# Side chain by side chain: a nanobody against a TusA family sulfurtransferase

The target, a TusA family sulfurtransferase from Rhodospirillales: MVNRLEQGIETDPELFLDISAEVCPLTFVRTKLLIESMKPGQTAEIRLRGSEPLRNVPRAVSGLGHTVLSLSAEPSTTDRAGTHRLRIRKRTE

The starting nanobody: EVQLVESGGGVVQPGGSLRLSCAASGFTVSSNILYWYRQAAGIERELIAAITTSGSTYYVDSVKGRFTISRDNSENTMYLQMNSLRAEDTGLYYCATDVLQSSGTLTLYWGQGTLVTVSS

Computed backbone of the complex, before any changes:
């Protein structure tokens, strides 16, 4: 069994937020509130679903000046509006 | 164990004021994102106010200027001051928080709710 601390790595914790059951505008609001509580340079993974959040949440993250590291469909679906994982990094300024 | 207990709900007339409290245990209110949600009959819960760990606040347009979220770290309690209440503010009010699990997952925890009725 391994956790982040058992590997001797001291990094900012990567956070995870599941908004896959939420609809806009709550998906955007919760993402923005998460980002505001993150430290500069910290990363988070957001689980989200639906054509509108998949289009709007990554765009809003970038529009606020933060980095979208990746957006990947979960392995069990081919649905373009299905559940995805979005990884982001908060800007350092 | 994380627990949230709402109180302060009641019956008020339109234009009245009410202060809701959310007593927290199992975590420190300054270390978590805190939310107020409300649920009117027949609809989904809606986020109405939030306060971040840095103290920044968010309000939906329908309550902005009338409601104020705050916290008191010494009492480990969050508040919602509700002024100029309207009939459409009637509903169950829940406090909630994202709690960081040992896995790194933020999981949303809820109180049981307190009822606010605005009637005339």

Residues are numbered sequentially along each chain, without an antibody numbering scheme. All structures and binding outcomes here come from computational prediction rather than measurement.

The site combines a target helix, carrying L26, V29, R30, L33 and S37, with a strand running from L15 to L17. The nanobody's CDR1 and CDR2 loops surround target L33 with I33, Y35, A50 and T52. In CDR3, D98 forms a salt bridge with target R30, while G104 and L106 hydrogen bond backbone to backbone with target F16.

Each step modifies the parent sequence, meaning the best design so far.

## Step 1: Y to N at position 58, L to F at position 108

The variant ranks worse than the start. In the parent, Y58 in CDR2 rests against target V29, and L108 in CDR3 against target R30. Asparagine offers less packing surface and phenylalanine needs more room, but the variant has no reliable pose to show which matters.

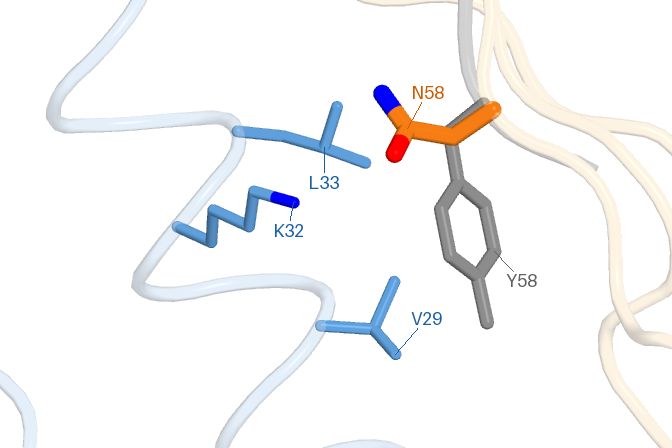
Y to N at position 58 near target V29, K32 and L33, with the old side chain gray, the new one orange and target residues blue. In every panel, a dashed line is a polar contact in that particular model; the text follows the consensus of the predictions, so the two can differ.

## Step 2: Y to W at position 35, T to I at position 105

The modelled interaction gets weaker. Y35 in CDR1 lies against target L33, and T105 in CDR3 against target F16. Both replacements are more hydrophobic, yet the binder's placement becomes uncertain, perhaps because tryptophan crowds the helix.

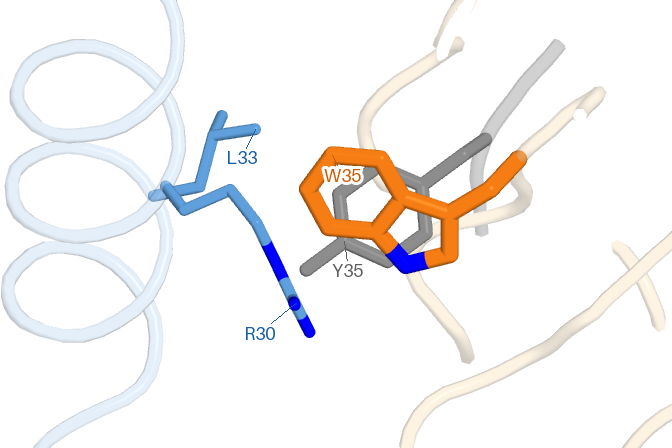
Y to W at position 35, beside target R30 and L33.

## Step 3: S to I at position 54, L to P at position 100

This pair ranks better and enters the parent sequence. In CDR2, S54 has no consistent partner, and I54 only grazes target E36. In CDR3, proline keeps little of leucine's contact with target L15.

The gains appear elsewhere: Y35 now leans on target R30, and L106 reaches target L17 and L34. Proline restricts the backbone and may shape CDR3 favorably, although neither substitution is tested alone.

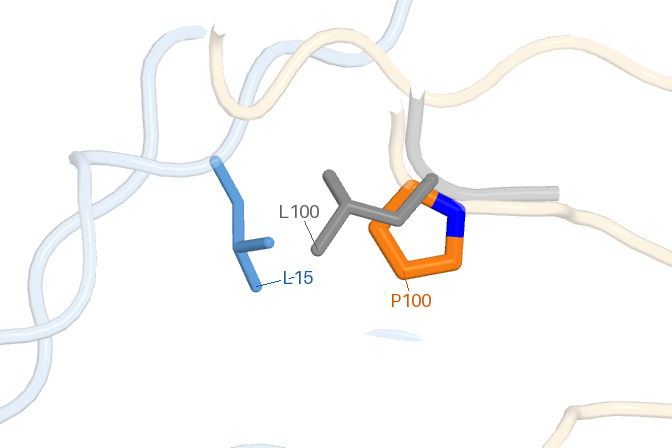
L to P at position 100, beside target L15.

## Step 4: Y to F at position 35, G to H at position 104

These substitutions are predicted to impair binding severely. The parent's Y35 hydrogen bonds to target R30, and phenylalanine lacks the hydroxyl for that. Histidine adds bulk where G104 pairs with the backbone of target F16. Either could explain why no dependable pose emerges.

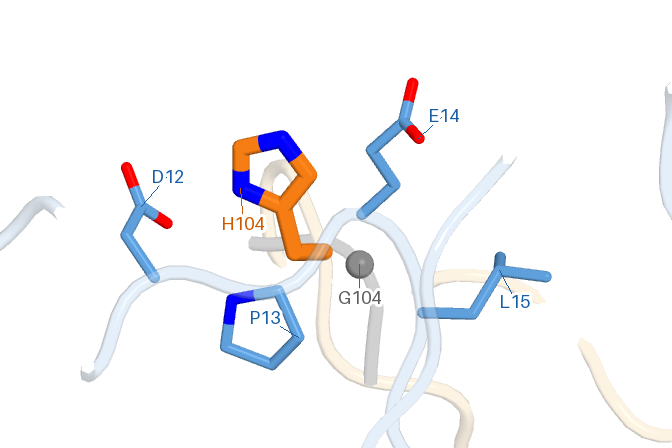
G to H at position 104, near target D12, P13, E14 and L15.

## Step 5: Y to D at position 35, L to A at position 106

The result is expected to be a much weaker binder, and its placement is unresolved. L106 fills a hydrophobic patch of target F16, L17 and L34, which alanine is probably too short to cover. Aspartate could complement target R30 in charge, but gives up tyrosine's reach and ring.

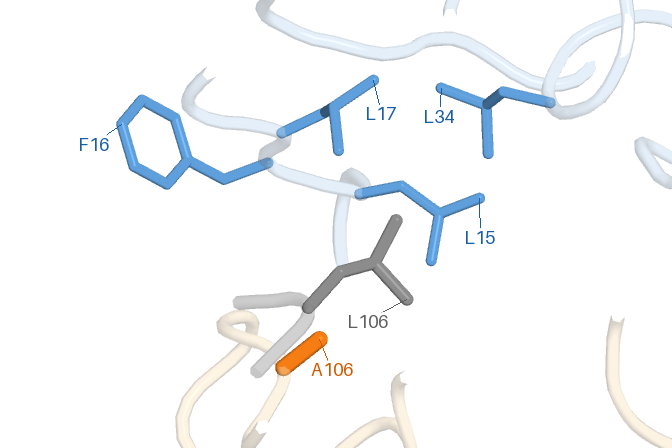
L to A at position 106, overlaid on the parent's pose with target L15, F16, L17 and L34.

## Step 6: I to V at position 33, D to G at position 98

This variant ranks far worse. Valine trims the CDR1 side chain that meets target L33 and S37, while glycine removes the carboxylate that pairs with target R30. Losing the salt bridge looks like the larger chemical change, but no trustworthy pose confirms a cause.

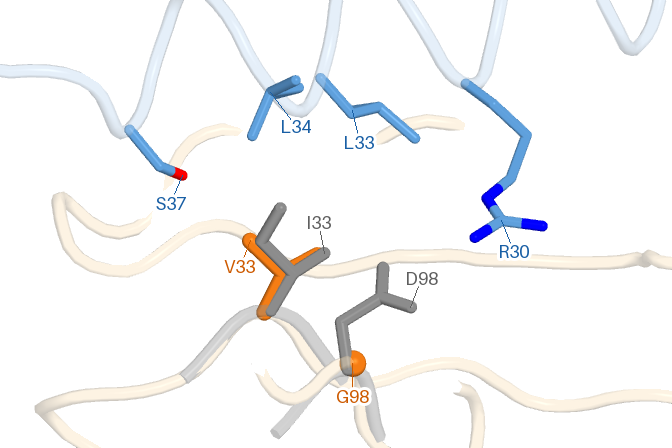
I to V at position 33 and D to G at position 98, overlaid on the parent's pose with target R30, L33, L34 and S37.

## Step 7: I to L at position 33, P to W at position 100

The combination is predicted to be highly damaging, leaving the binding geometry unclear. Leucine matches isoleucine in size but branches differently, which may spoil the fit against target L33 and S37. Tryptophan replaces a compact proline that only brushes target L15, and could reshape CDR3.

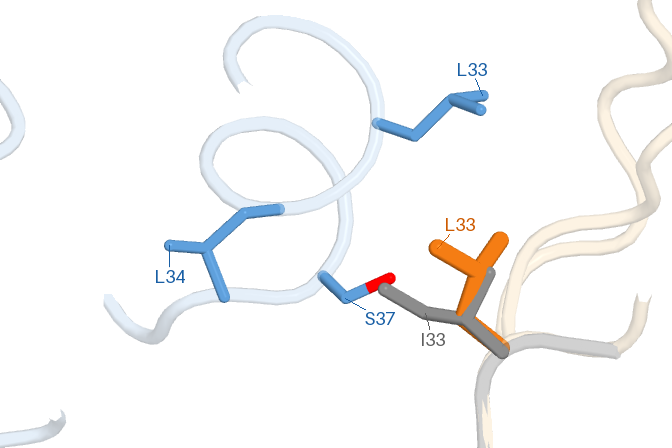
I to L at position 33, overlaid on the parent's pose with target L33, L34 and S37.

## Step 8: S to F at position 56, S to R at position 102

Predicted binding falls sharply. S56 in CDR2 hydrogen bonds to target E36, which a phenylalanine side chain cannot do. Arginine adds length and charge where S102 in CDR3 skims target P13. Neither new residue can be placed reliably.

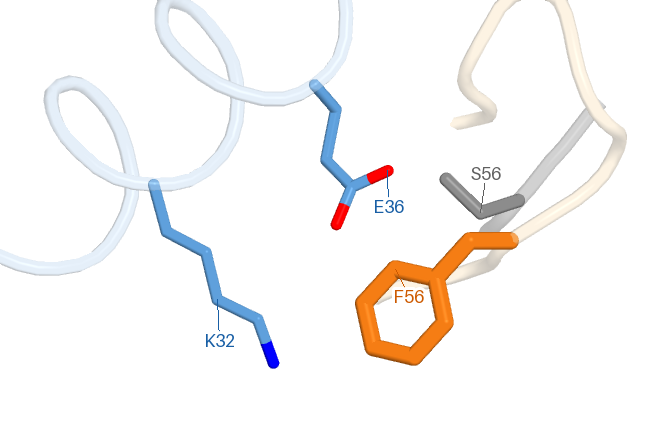
S to F at position 56, near target K32 and E36.

## Step 9: S to Y at position 56, S to R at position 103

The modelled interaction gets much weaker, with no settled pose. Tyrosine keeps a hydroxyl, but probably holds it too far out to reproduce serine's bond with target E36. S103 in CDR3 lightly contacts target P13 and E14, and offering arginine to that acidic neighbor does not rescue the pair.

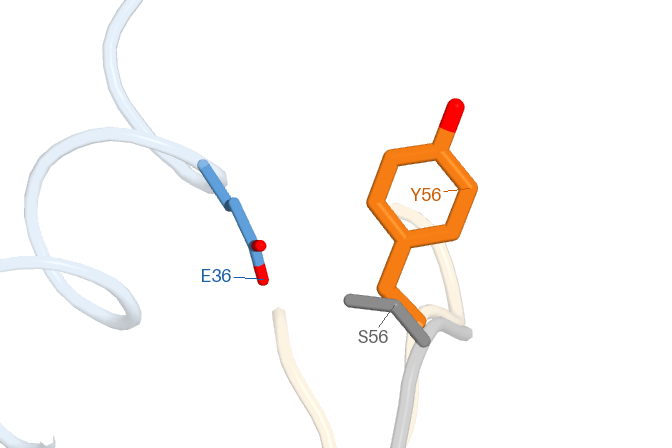
S to Y at position 56, beside target E36.

## Step 10: P to L at position 100, L to W at position 106

This design ranks far below the parent and lacks a convincing pose. Leucine at 100 restores the starting residue near target L15, possibly undoing some of the gain from step 3. Tryptophan may be too large for the space L106 occupies among target F16, L17 and L34.

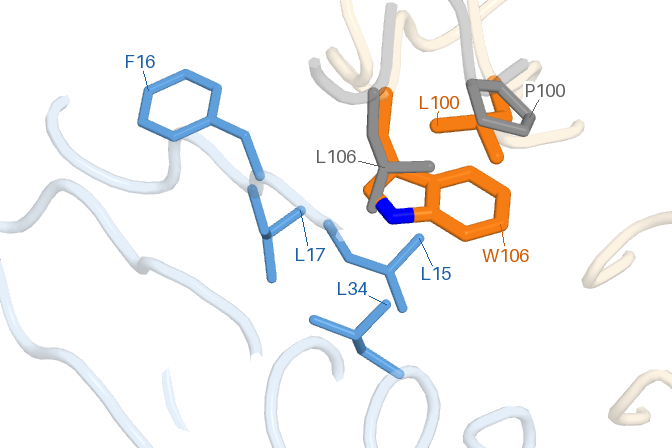
L to W at position 106 and P to L at position 100, with target L15, F16, L17 and L34.

## Step 11: I to S at position 33, S to N at position 56

A much weaker binder is expected. Serine strips away the hydrophobic surface that I33 presents to target L33 and S37. Asparagine can donate a hydrogen bond, but perhaps not with the geometry S56 offers target E36. The new contacts remain uncertain.

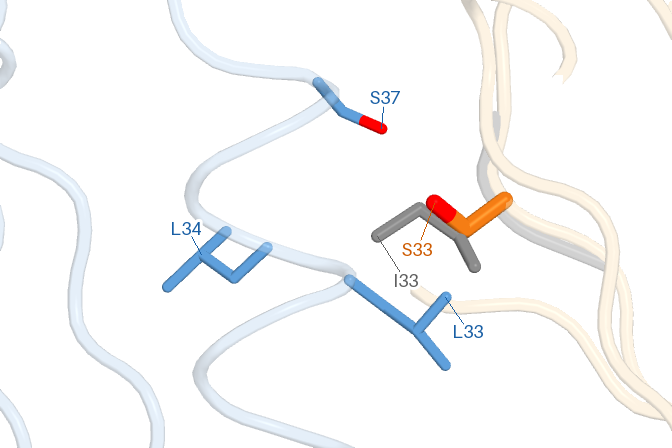
I to S at position 33, overlaid on the parent's pose with target L33, L34 and S37.

## Step 12: I to S at position 54, D to L at position 98

The ranking drops steeply, and no clear pose survives. Position 54 returns to its starting serine, giving up only a glancing contact with target E36. The likelier problem is leucine at 98, which cannot form a salt bridge with target R30.

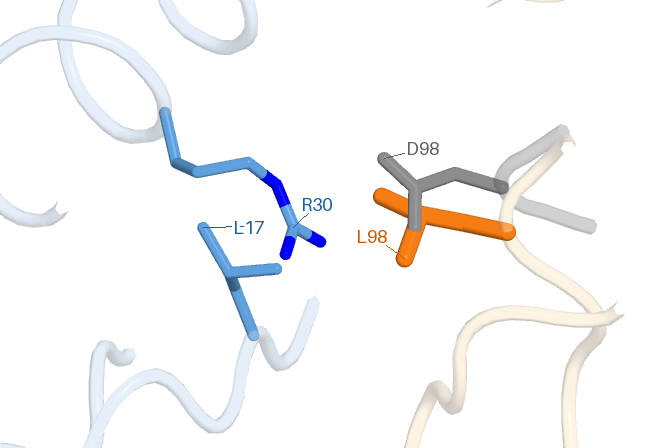
D to L at position 98, overlaid on the parent's pose with target L17 and R30.

## Step 13: Y to S at position 35, S to R at position 56

Together these are predicted to impair binding greatly. Both alter hydrogen bonds to the helix: Y35 with target R30, and S56 with target E36. Serine is probably too short for the first, and arginine may be too long for the second despite its complementary charge. The pose is too doubtful to tell.

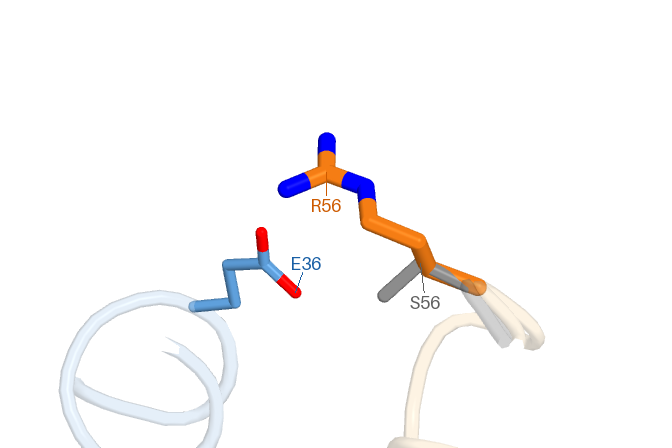
S to R at position 56, overlaid on the parent's pose with target E36.

## Step 14: D to Q at position 98, G to I at position 104

The variant ranks far worse and finds no well-defined position. Glutamine is polar but lacks the charge that D98 offers target R30. Branched isoleucine allows fewer backbone shapes than glycine, which could disturb the pairing with target F16.

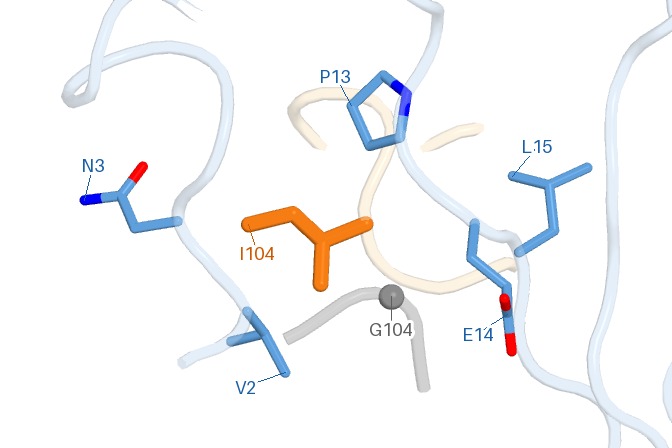
G to I at position 104, with target V2, N3, P13, E14 and L15.

## Step 15: Y to L at position 35, D to E at position 98

The modelled interaction weakens. Glutamate preserves the salt bridge with target R30, but L35 loses tyrosine's hydrogen bond and packing there, and only grazes target L33. Binder T52 moves from target L33 to E36, and L106 loses target L34. The retained charge may explain why this setback is milder than the others involving position 98.

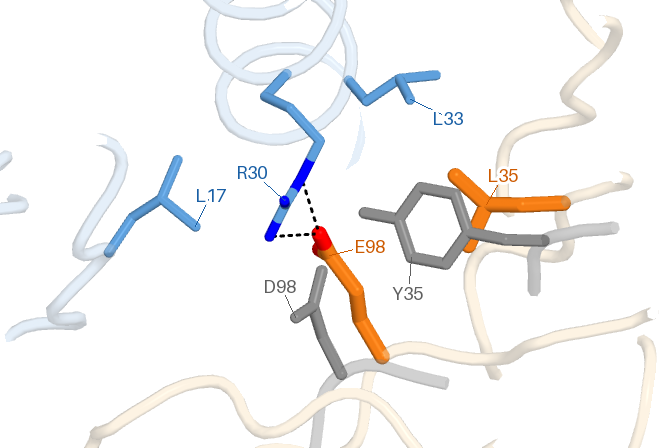
D to E at position 98 and Y to L at position 35, with target L17, R30 and L33.

## Step 16: T to S at position 28, L to Q at position 108

This pair ranks far better, and both substitutions are carried forward. Position 28 in CDR1 has no stable target contact before or after, and position 108 stays at the fringe of target R30. Y35 even loses its packing against that arginine. Glutamine may suit a charged edge better than leucine, but the contacts do not explain the gain.

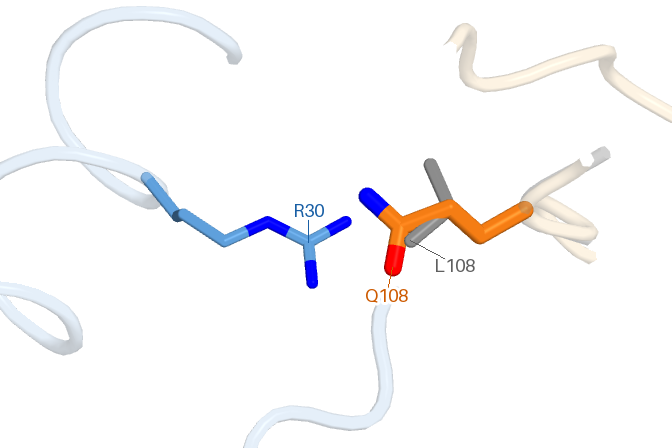
L to Q at position 108, beside target R30.

## Step 17: S to R at position 31, S to D at position 102

The changes are predicted to improve binding and join the parent sequence. In CDR1, S31 has no lasting partner, whereas R31 lies against target E6 and Q7 and pairs its backbone with that of target I9. D102, like the serine before it, just brushes target P13.

The pose shifts too: I33 adds target I9 and L34, and T53 hydrogen bonds to the backbone of target S37. This broader footprint plausibly explains the gain, though the two substitutions' shares are unknown.

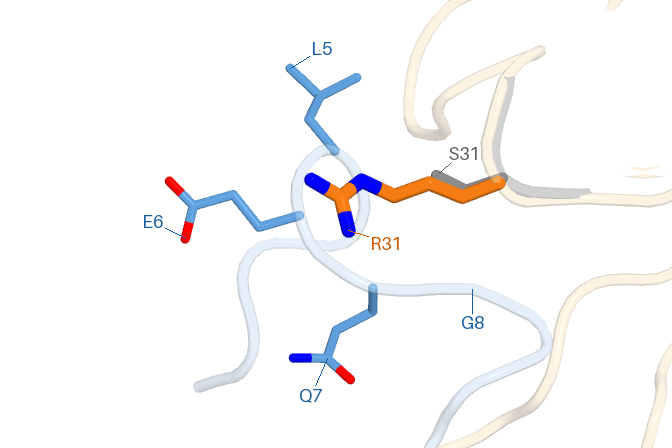
S to R at position 31 near target L5, E6, Q7 and G8, with the old binder overlaid on the new pose.

## Step 18: V to W at position 99, P to Y at position 100

These CDR3 substitutions are predicted to be very damaging. In the shifted parent, P100 nestles against target G8, I9 and T11, while V99 lightly meets target R4. Two large aromatics probably overcrowd this region, and no credible pose results.

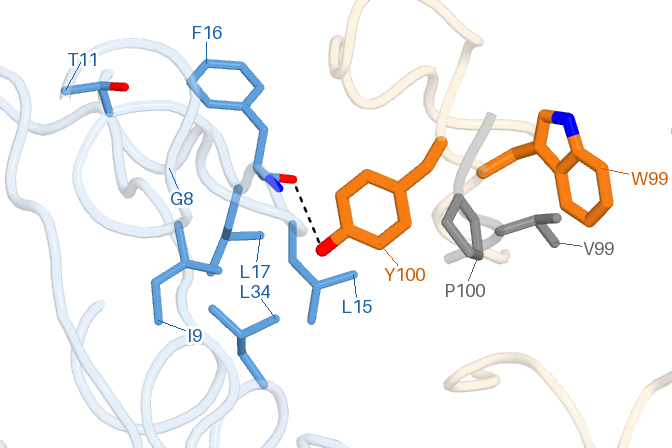
P to Y at position 100 and V to W at position 99, with target residues including G8, I9, T11 and L15.

## Step 19: N to Q at position 32, G to P at position 104

The design ranks far worse and adopts a different pose. In CDR1, Q32 loses the faint contacts N32 makes with target Q7, G8 and I9. The backbone at 104 now bonds to target R47 instead of F16. Proline is rigid and lacks an amide hydrogen, so it likely disrupts the original strand pairing.

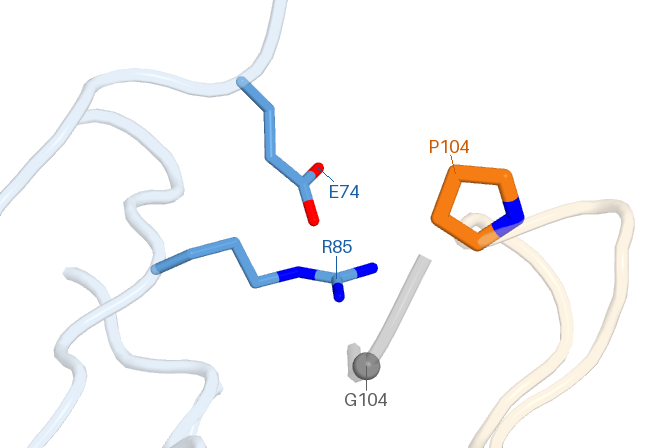
G to P at position 104 near target E74 and R85, with the old binder overlaid on the new pose.

## The resulting design

The best design comes from step 17: EVQLVESGGGVVQPGGSLRLSCAASGFSVSRNILYWYRQAAGIERELIAAITTIGSTYYVDSVKGRFTISRDNSENTMYLQMNSLRAEDTGLYYCATDVPQDSGTLTQYWGQGTLVTVSS

It carries S28, R31, I54, P100, D102 and Q108, ranks far better than the start, and has a confidently predicted interface. In this complex, binder S28 contacts target L5, Q101 hydrogen bonds to target R4, and Y35 both bonds to and rests against target R30.

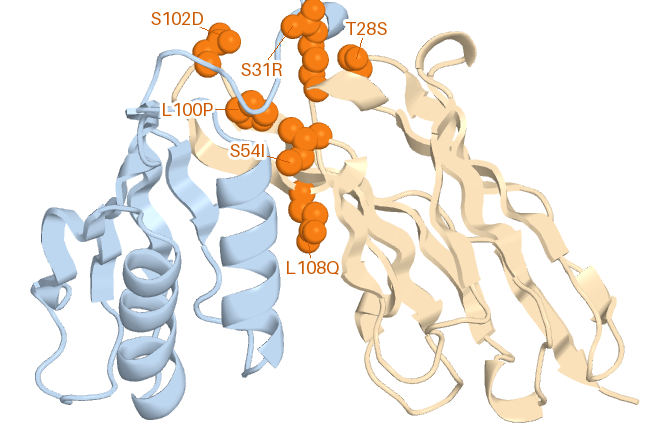
The final complex, with the target pale blue, the binder pale orange and side chains that differ from the start as orange spheres.

## What this target wants from a binder

Because the substitutions come in pairs, preferences at single positions are inferences. Along the helix, the predictions favor aspartate at 98 and tyrosine at 35 to hold target R30, isoleucine at 33 against target I9, L33 and L34, and a small hydrogen bond donor, serine, at 56 for target E36. Binder Y58 covers target V29.

Along the strand, they favor glycine at 104 and leucine at 106, pairing with the backbone of target F16 while the leucine fills the neighboring hydrophobic patch. Compact P100 and long R31 engage the target's N-terminal segment, and polar Q108 accompanies the largest predicted gain.

The changes to avoid, by these predictions, are removing the charge at 98, replacing binder I33 or Y35, shrinking or enlarging L106, and adding bulk at 56, 100 or 104.